The target is the bacterial tRNA threonylcarbamoyladenosine biosynthesis protein TsaE.

Target sequence: MTYETCIEIPFLSRCHQSTEGIGILVGSCLLETLAQGNRGSLVVGLIGPLGAGKTVLTCALSVALGVDRASIASPTFVLERNYLGKEPVRHFDLYRIEDPRQLVEMGFEEELDKRGVTVIEWAERSGRFLEMYERIEVHFEVLGEEVRRIVLRDFYQPSIIARCFGVETGVSSH

Starting binder: SIKEEIEKLDFDKKTFEQKLRITLFKFLRGEEDEEALKKSLELLEKVKDDPEGKKLKKYIDGVMQ

Predicted starting complex, target first:
């Protein structure tokens, strides 16, 4: 089974702080969702070119989940870093993944089932692996030096982003 | 007593946090202006005593500059 239907919410970010703001919003929404107890594992995939702001957004999202900012470091070299906020936070960076089958060999599926939030930079390097999961995707497009188009795609059913932000998406979204 | 008043404010803080998240969302979407966000921050300041409220305010102040 694959999860292909989503709700899209576009943003135009004109500065670093606006990208941080989006990360705060997503992180706050995830924390509230975990606290409700209906879901124990949440997945966020970040998709976009180098320098688009993926790490900026990840840091802000992690801090919103209660991670100490001073403890945050890039996992690019080591593939994965784990933090403890109010819930576990797992930060993956798939930049160096050349073959999605490497994810299966490393037991990535088991990591996505663990309680907490899994945040995946360069999520497009997973191939079709993440399509088997409900997830939030964050798509970055660079439009200028500090200008980004950032689109949240929420593949959760019912949508957690729409509920969190009071966005009406349809009559049957409850 | 003082403890009971704090517990009431903690409950009210969660309601203010939700409102603030929605206001920040609308601001980042271009659907609200900075005045609405500033007003929500002022309301949060009246009821905040915990580190989460301080963290959220800090990030929102950064967004507004």
């Amino acid at each position: 089974m694959t999860y292909e239907t989503c709700i899209e919410i576009p943003f135009l970010s004109r500065c670093h702080q606006s990208t941080e703001g989006i990360g705060i919003l997503v992180g706050s929404c995830l924390l509230e969702t975990l606290a409700q107890g209906n879901r124990g594992s949440l997945v966020v995939g970040l998709i976009g070119p180098l320098g688009a702001g993926k790490t900026v957004l990840t840091c802000a999202l992690s801090v919103a989940l209660g991670v100490d900012r001073a403890s945050i470091a890039s996992p690019t070299f080591v593939l994965e870093r784990n933090y403890l906020g109010k819930e576990p936070v797992r930060h993956f960076d798939l930049y160096r993944i050349e073959d999605p089958r490497q994810l299966v060999e490393m037991g990535f599926e088991e990591e996505l089932d663990k309680r907490g939030v899994t945040v995946i930079e360069w999520a497009e390097r997973s191939g079709r692996f993440l399509e088997m999961y409900e997830r939030i995707e964050v798509h970055f497009e660079v439009l200028g030096e500090e200008v980004r188009r950032i689109v949240l795609r929420d593949f959760y059913q019912p949508s957690i982003i729409a509920r969190c932000f009071g966005v009406e998406t349809g009559v049957s979204s409850h | 007593s003082i403890k009971e008043e704090i517990e009431k404010l903690d409950f009210d803080k969660k309601t203010f946090e939700q409102k603030l998240r929605i206001t920040l969302f609308k601001f980042l979407r271009g659907e609200e202006d900075e005045e609405a966000l500033k007003k929500s921050l002022e309301l949060l300041e009246k009821v905040k005593d915990d580190p989460e409220g301080k963290k959220l305010k800090k990030y929102i102040d950064g967004v507004m500059q």

All structures and binding effects here come from computational prediction, and none from laboratory measurement.

Round 1 mutates the binder's fourth helix, E to A at position 52 and L to F at position 56. The starting design, our first incumbent, has no reliable pose, so neither old residue has known contacts. Following these mutations, the target is predicted to be bound about as well as before. A52 makes no lasting contact and F56 only grazes target I24 and S28. The incumbent stays.

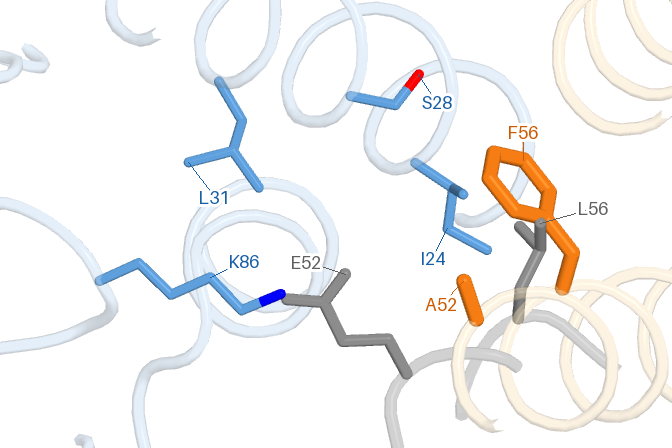
L to F at 56 and E to A at 52 near target I24, S28 and K86, with old side chains gray, new ones orange and target residues blue. Dashes in these pictures mark polar contacts in a single prediction; the text goes by what most predictions agree on, which may be fewer bonds.

Round 2 moves to helix 2, with F to M at position 25 and L to F at position 28, again without known contacts. Relative to the incumbent, the pair makes the predicted interaction weaker. No dependable pose emerges to explain why.

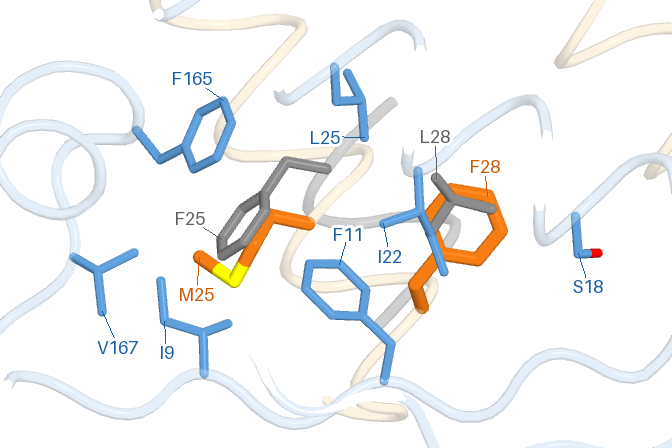
F to M at 25 and L to F at 28, with target F11, L25 and F165.

Round 3 tries Q to I at position 18 and F to N at position 25, both in helix 2. With these in place, modelled binding is weaker than the incumbent's. The pose stays uncertain, though losing an aromatic ring could remove useful hydrophobic surface.

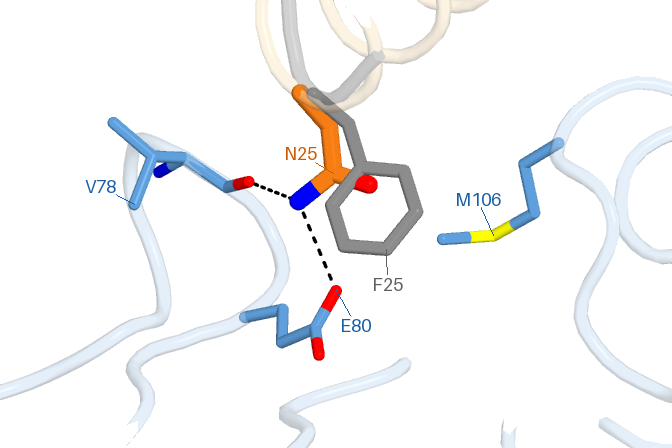
F to N at 25, with the old binder overlaid on the new pose near target V78, E80 and M106.

Round 4 changes neighbors on that helix, L to T at position 28 and R to F at position 29. The variant is expected to bind less strongly than the incumbent. There are still no trustworthy contacts to interpret.

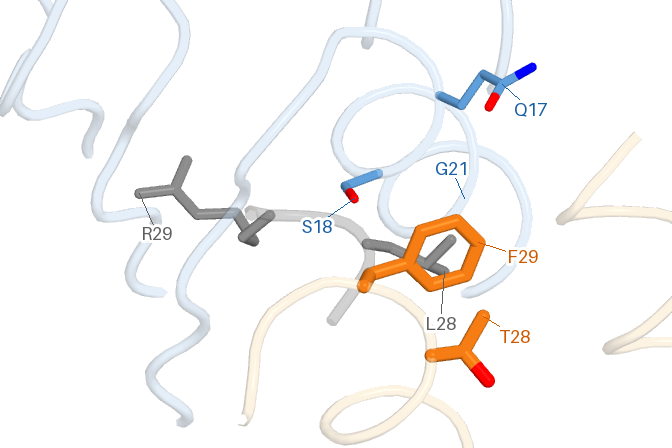
L to T at 28 and R to F at 29, with the old binder overlaid on the new pose near target Q17, S18 and G21.

Round 5 pairs F to Y at position 25 with L to V at position 28. When they enter the incumbent, predicted binding declines. One adds a hydroxyl and the other shortens a side chain, but without a settled pose neither can be singled out.

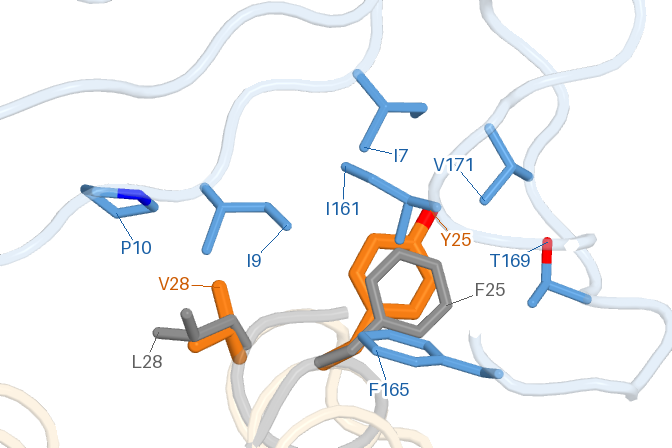
F to Y at 25 and L to V at 28, with the old binder overlaid on the new pose near target I9, P10 and F165.

Round 6 combines L to V at position 24, also in helix 2, with L to F at position 28. The model reports impaired binding. Both positions stay hydrophobic, and the unresolved pose offers no explanation.

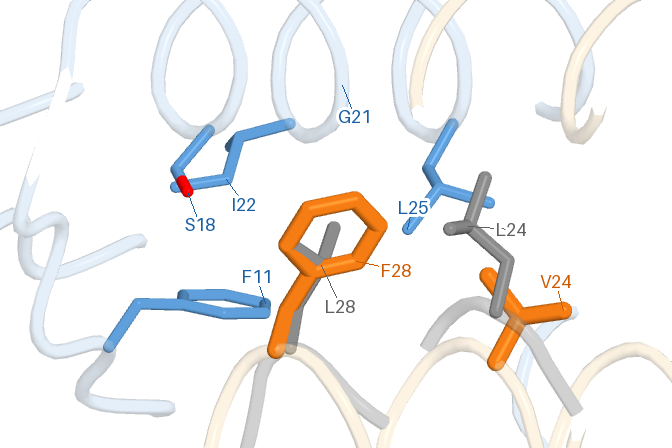
L to V at 24 and L to F at 28, with target F11, I22 and L25.

Round 7 tests L to I at position 28 and E to N at position 52. Following this pair, the target is predicted to be bound worse, again without a clear pose. Every replacement of binder L28 so far has lost ground, though always alongside another mutation.

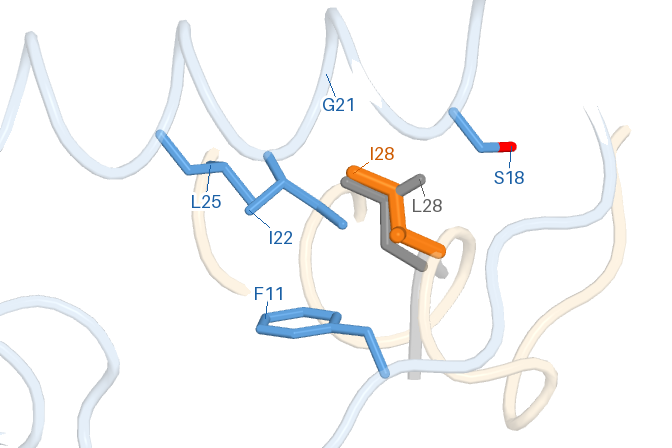
L to I at 28, with target F11, S18 and I22.

Round 8 introduces E to Q at position 5 in helix 1, R to M at position 21 in helix 2, and L to Q at position 56. None of the old residues has an established contact. Together they make the predicted interaction stronger, giving a new incumbent. A pose now emerges, with M21 against target I24 and S28, while neither glutamine makes steady contact. Methionine suits that partly hydrophobic surface, but the glutamines could be helping indirectly.

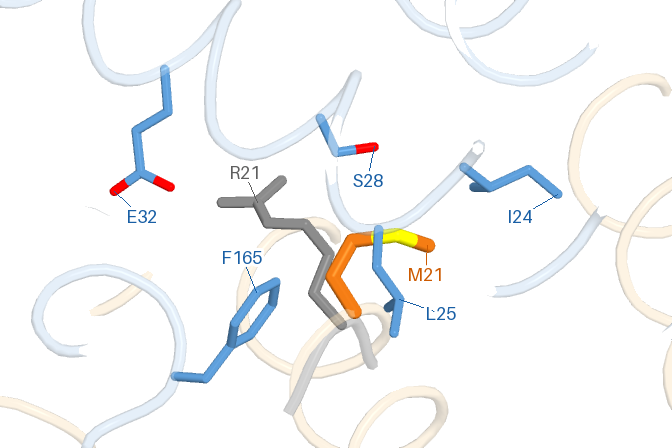
R to M at 21, with target I24, S28 and E32.

Round 9 makes M to R at position 21 and R to Q at position 29. M21 lies on target I24 and S28, while R29 touches target F11 and hydrogen bonds to the P10 backbone. With both in place, computed binding is stronger, and this becomes the incumbent.

The pose shifts. R21 packs against target L25, S28, C164 and F165, hydrogen bonds to S28 and the C164 backbone, and forms a salt bridge with E32. Q29 keeps its predecessor's contacts, and binder I2 reaches target I9, A162 and V167. Arginine plausibly fits because it offers both a greasy stem and a charged tip. The start had R21 too, so that residue alone cannot account for the progress.

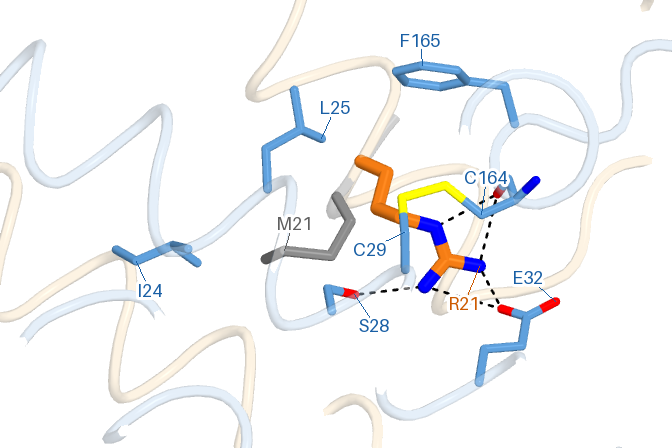
M to R at 21, with target S28, E32, C164 and F165.

Round 10 brings K to E at position 14 and L to E at position 24. K14, in a loop, hydrogen bonds to the backbone of target G166, and L24 rests on target G21, I24 and L25. This variant is predicted to bind far less strongly, and its pose becomes unreliable. Glutamate cannot donate lysine's hydrogen bond, and burying a charge at 24 is probably costly.

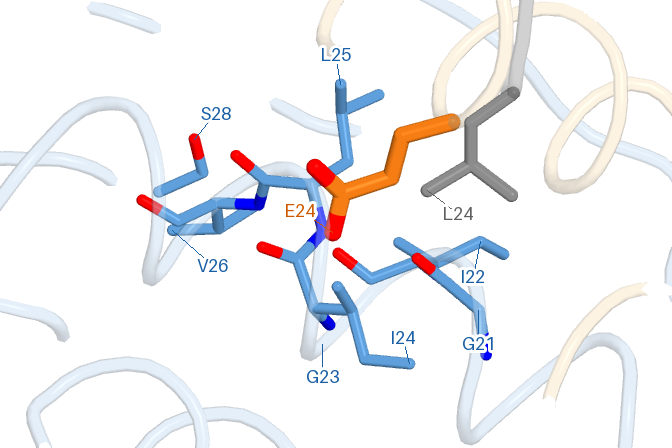
L to E at 24, with the variant overlaid on the earlier pose near target G21, I24 and L25.

Round 11 tries I to R at position 2 and F to H at position 25. I2, in helix 1, contacts target I9, A162 and V167, while F25 contacts target I9, F11 and F165. When these mutations go in, predicted binding declines sharply. No clear pose survives, likely because both put polar groups against a hydrophobic patch.

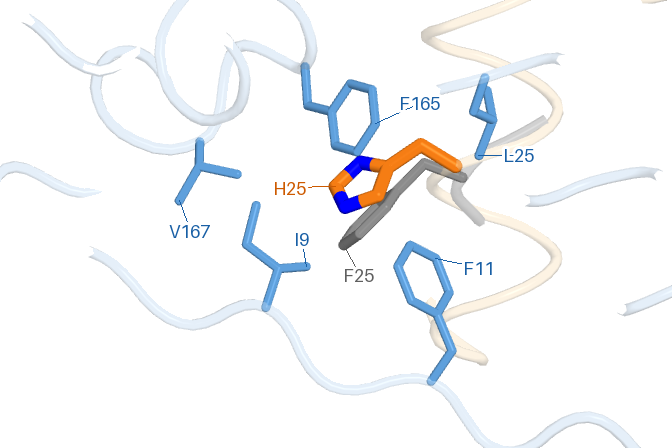
F to H at 25, with target I9, F11 and F165.

Round 12 takes the same I2 and L24, making I to F at position 2 and L to T at position 24. The model reports improved binding, so both carry forward. In a shifted pose, F2 packs against target I9, A162 and F165, T24 touches only target L25, and binder L41 picks up target G21 and I24. The larger ring may fill its patch better, although this round doesn't separate the two mutations.

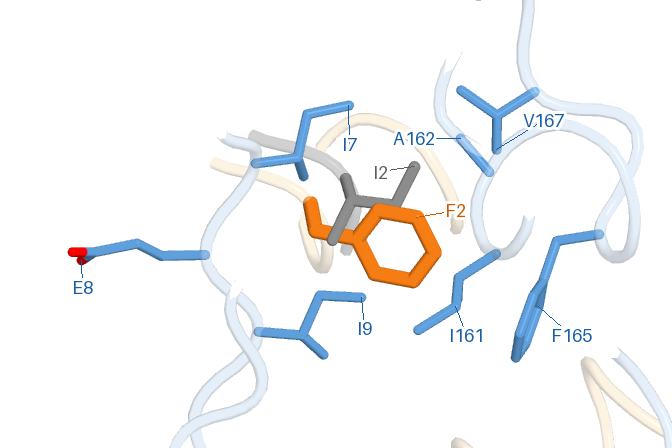
I to F at 2, with target I9, A162 and F165.

Round 13 tests F to Y at position 2 and R to I at position 21. F2 holds the patch just described, and R21 has its hydrogen bonds and its salt bridge to target E32. Following these mutations, the target is predicted to be bound far worse, with no settled pose. Isoleucine cannot make those polar contacts, and tyrosine's hydroxyl may be unwelcome among nonpolar neighbors. Either could be responsible.

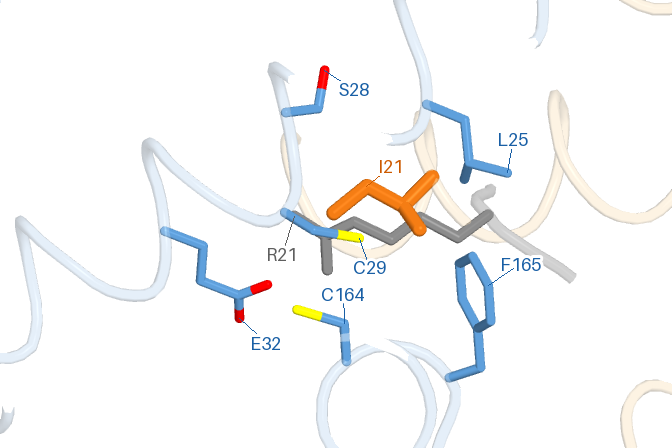
R to I at 21, with target S28, E32 and C164.

Round 14 makes I to V at position 6 and K to L at position 26. I6, in helix 1, touches target F165, while K26, in helix 2, has no steady partner. Relative to the incumbent, the modelled interaction is stronger, and both are kept. V6 still touches target F165 and L26 makes no lasting contact. Elsewhere, binder F2 gains target I161 and binder E31 gains target L12 and S18, while binder L41 loses its contacts. A subtle reseating may explain the benefit.

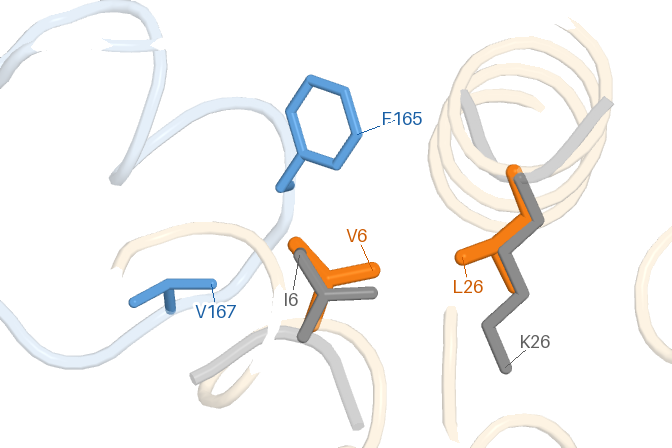
I to V at 6 and K to L at 26, with target F165 and V167.

Round 15 combines K to V at position 14, E to Q at position 17 and E to D at position 32. K14 bonds to the target G166 backbone. On helix 2, E17 skims target S28 and E32, and the binder's own E32 touches target L12 and pairs with R149. With all three in place, predicted binding is about the same, so the incumbent stays. The hydrogen bond and salt bridge disappear, while binder L9 gains target G166. Those two polar links appear dispensable, unless other changes compensate.

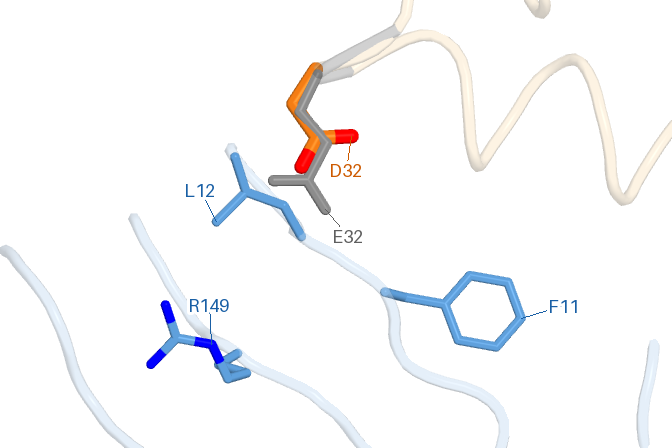
E to D at 32, with target F11, L12 and R149.

Round 16 makes T to L at position 24 and E to Q at position 31, in helix 2. T24 touches target L25, while E31 contacts target L12, salt bridges to R14 and hydrogen bonds to S18. The variant is expected to bind more strongly and becomes the incumbent. L24 covers both target I24 and L25. Q31 keeps target L12 and S18 and trades the salt bridge for hydrogen bonds involving the R14 backbone. An amide can donate as well as accept, which may suit this loop, and leucine's extra packing could also contribute.

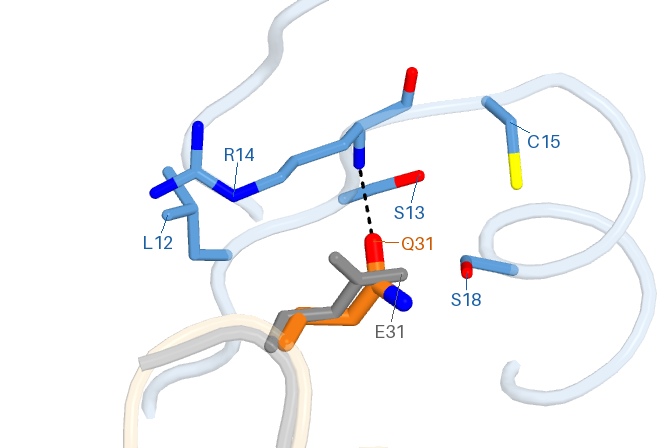
E to Q at 31, with target L12, R14 and S18.

Round 17 swaps F to L at position 2 and L to F at position 28. F2 spans target I7, I9, I161, A162 and F165, and L28 sits against target F11, S18, G21 and I22. When these are introduced, computed binding falls steeply. L2 retains only target I9 and A162. F28 keeps the same partners, but binder Q31 loses its backbone bonds to target R14. Position 2 is probably underfilled, and the bulkier F28 may displace its neighbors.

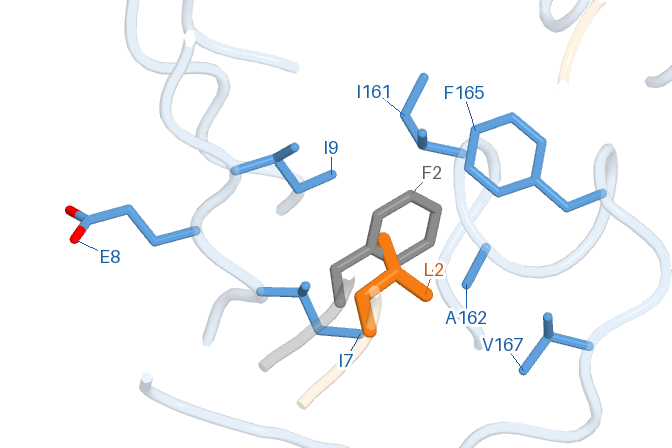
F to L at 2, with target I7, I9, A162 and F165.

Round 18 tries F to E at position 2 and Q to A at position 31, replacing that ring and the amide bonded to target R14 and S18. The model reports severely impaired binding. E2 has no steady contact, A31 touches only target L12, and binder Q5, V6 and L9 lose their hold on target F165 and V167. Both ends of the interface seem to loosen.

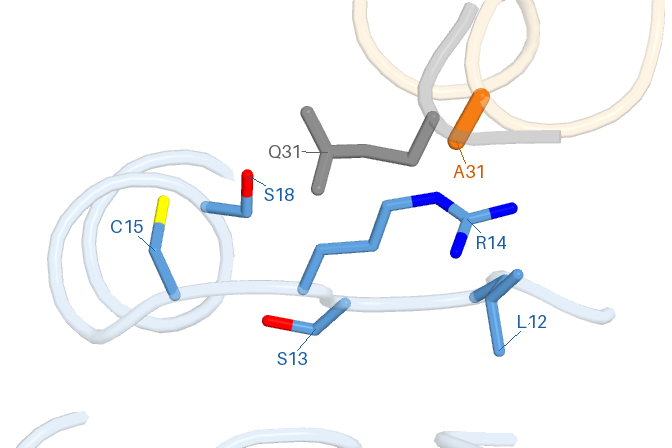
Q to A at 31, with target L12, R14 and S18.

The best design overall comes from round 16. It has a confidently modelled interface and is predicted to bind far better than the start.

Final binder: SFKEQVEKLDFDKKTFEQKLRITLFLFLQGQEDEEALKKSLELLEKVKDDPEGKKQKKYIDGVMQ

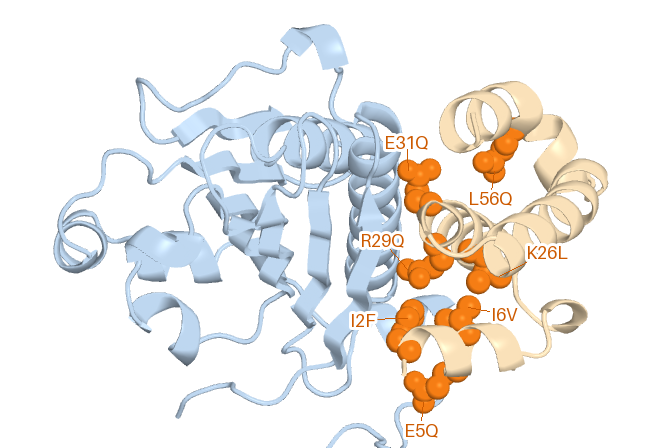
The final complex, with the target pale blue, the binder pale orange and side chains differing from the start as orange spheres.

Because the mutations came in groups, preferences at single positions remain inferences. The predictions favor a hydrophobic center, with binder F2 and F25 on the patch around target I9 and F165, supported by V6 and I22. They also favor leucine at binder 28 against target F11 and I22, and at binder 24 against target I24 and L25, where threonine is tolerated.

Around that center, the favored polar residues are arginine at binder 21, reaching target S28, E32 and C164, and glutamine at binder 31, bonding to target R14 and S18. Binder Q29 adds a bond to the target P10 backbone, while binder K14 and E32 look more negotiable. The predictions argue against charge at binder 2 or 24, replacing either phenylalanine or L28, and putting short nonpolar side chains at 21 or 31.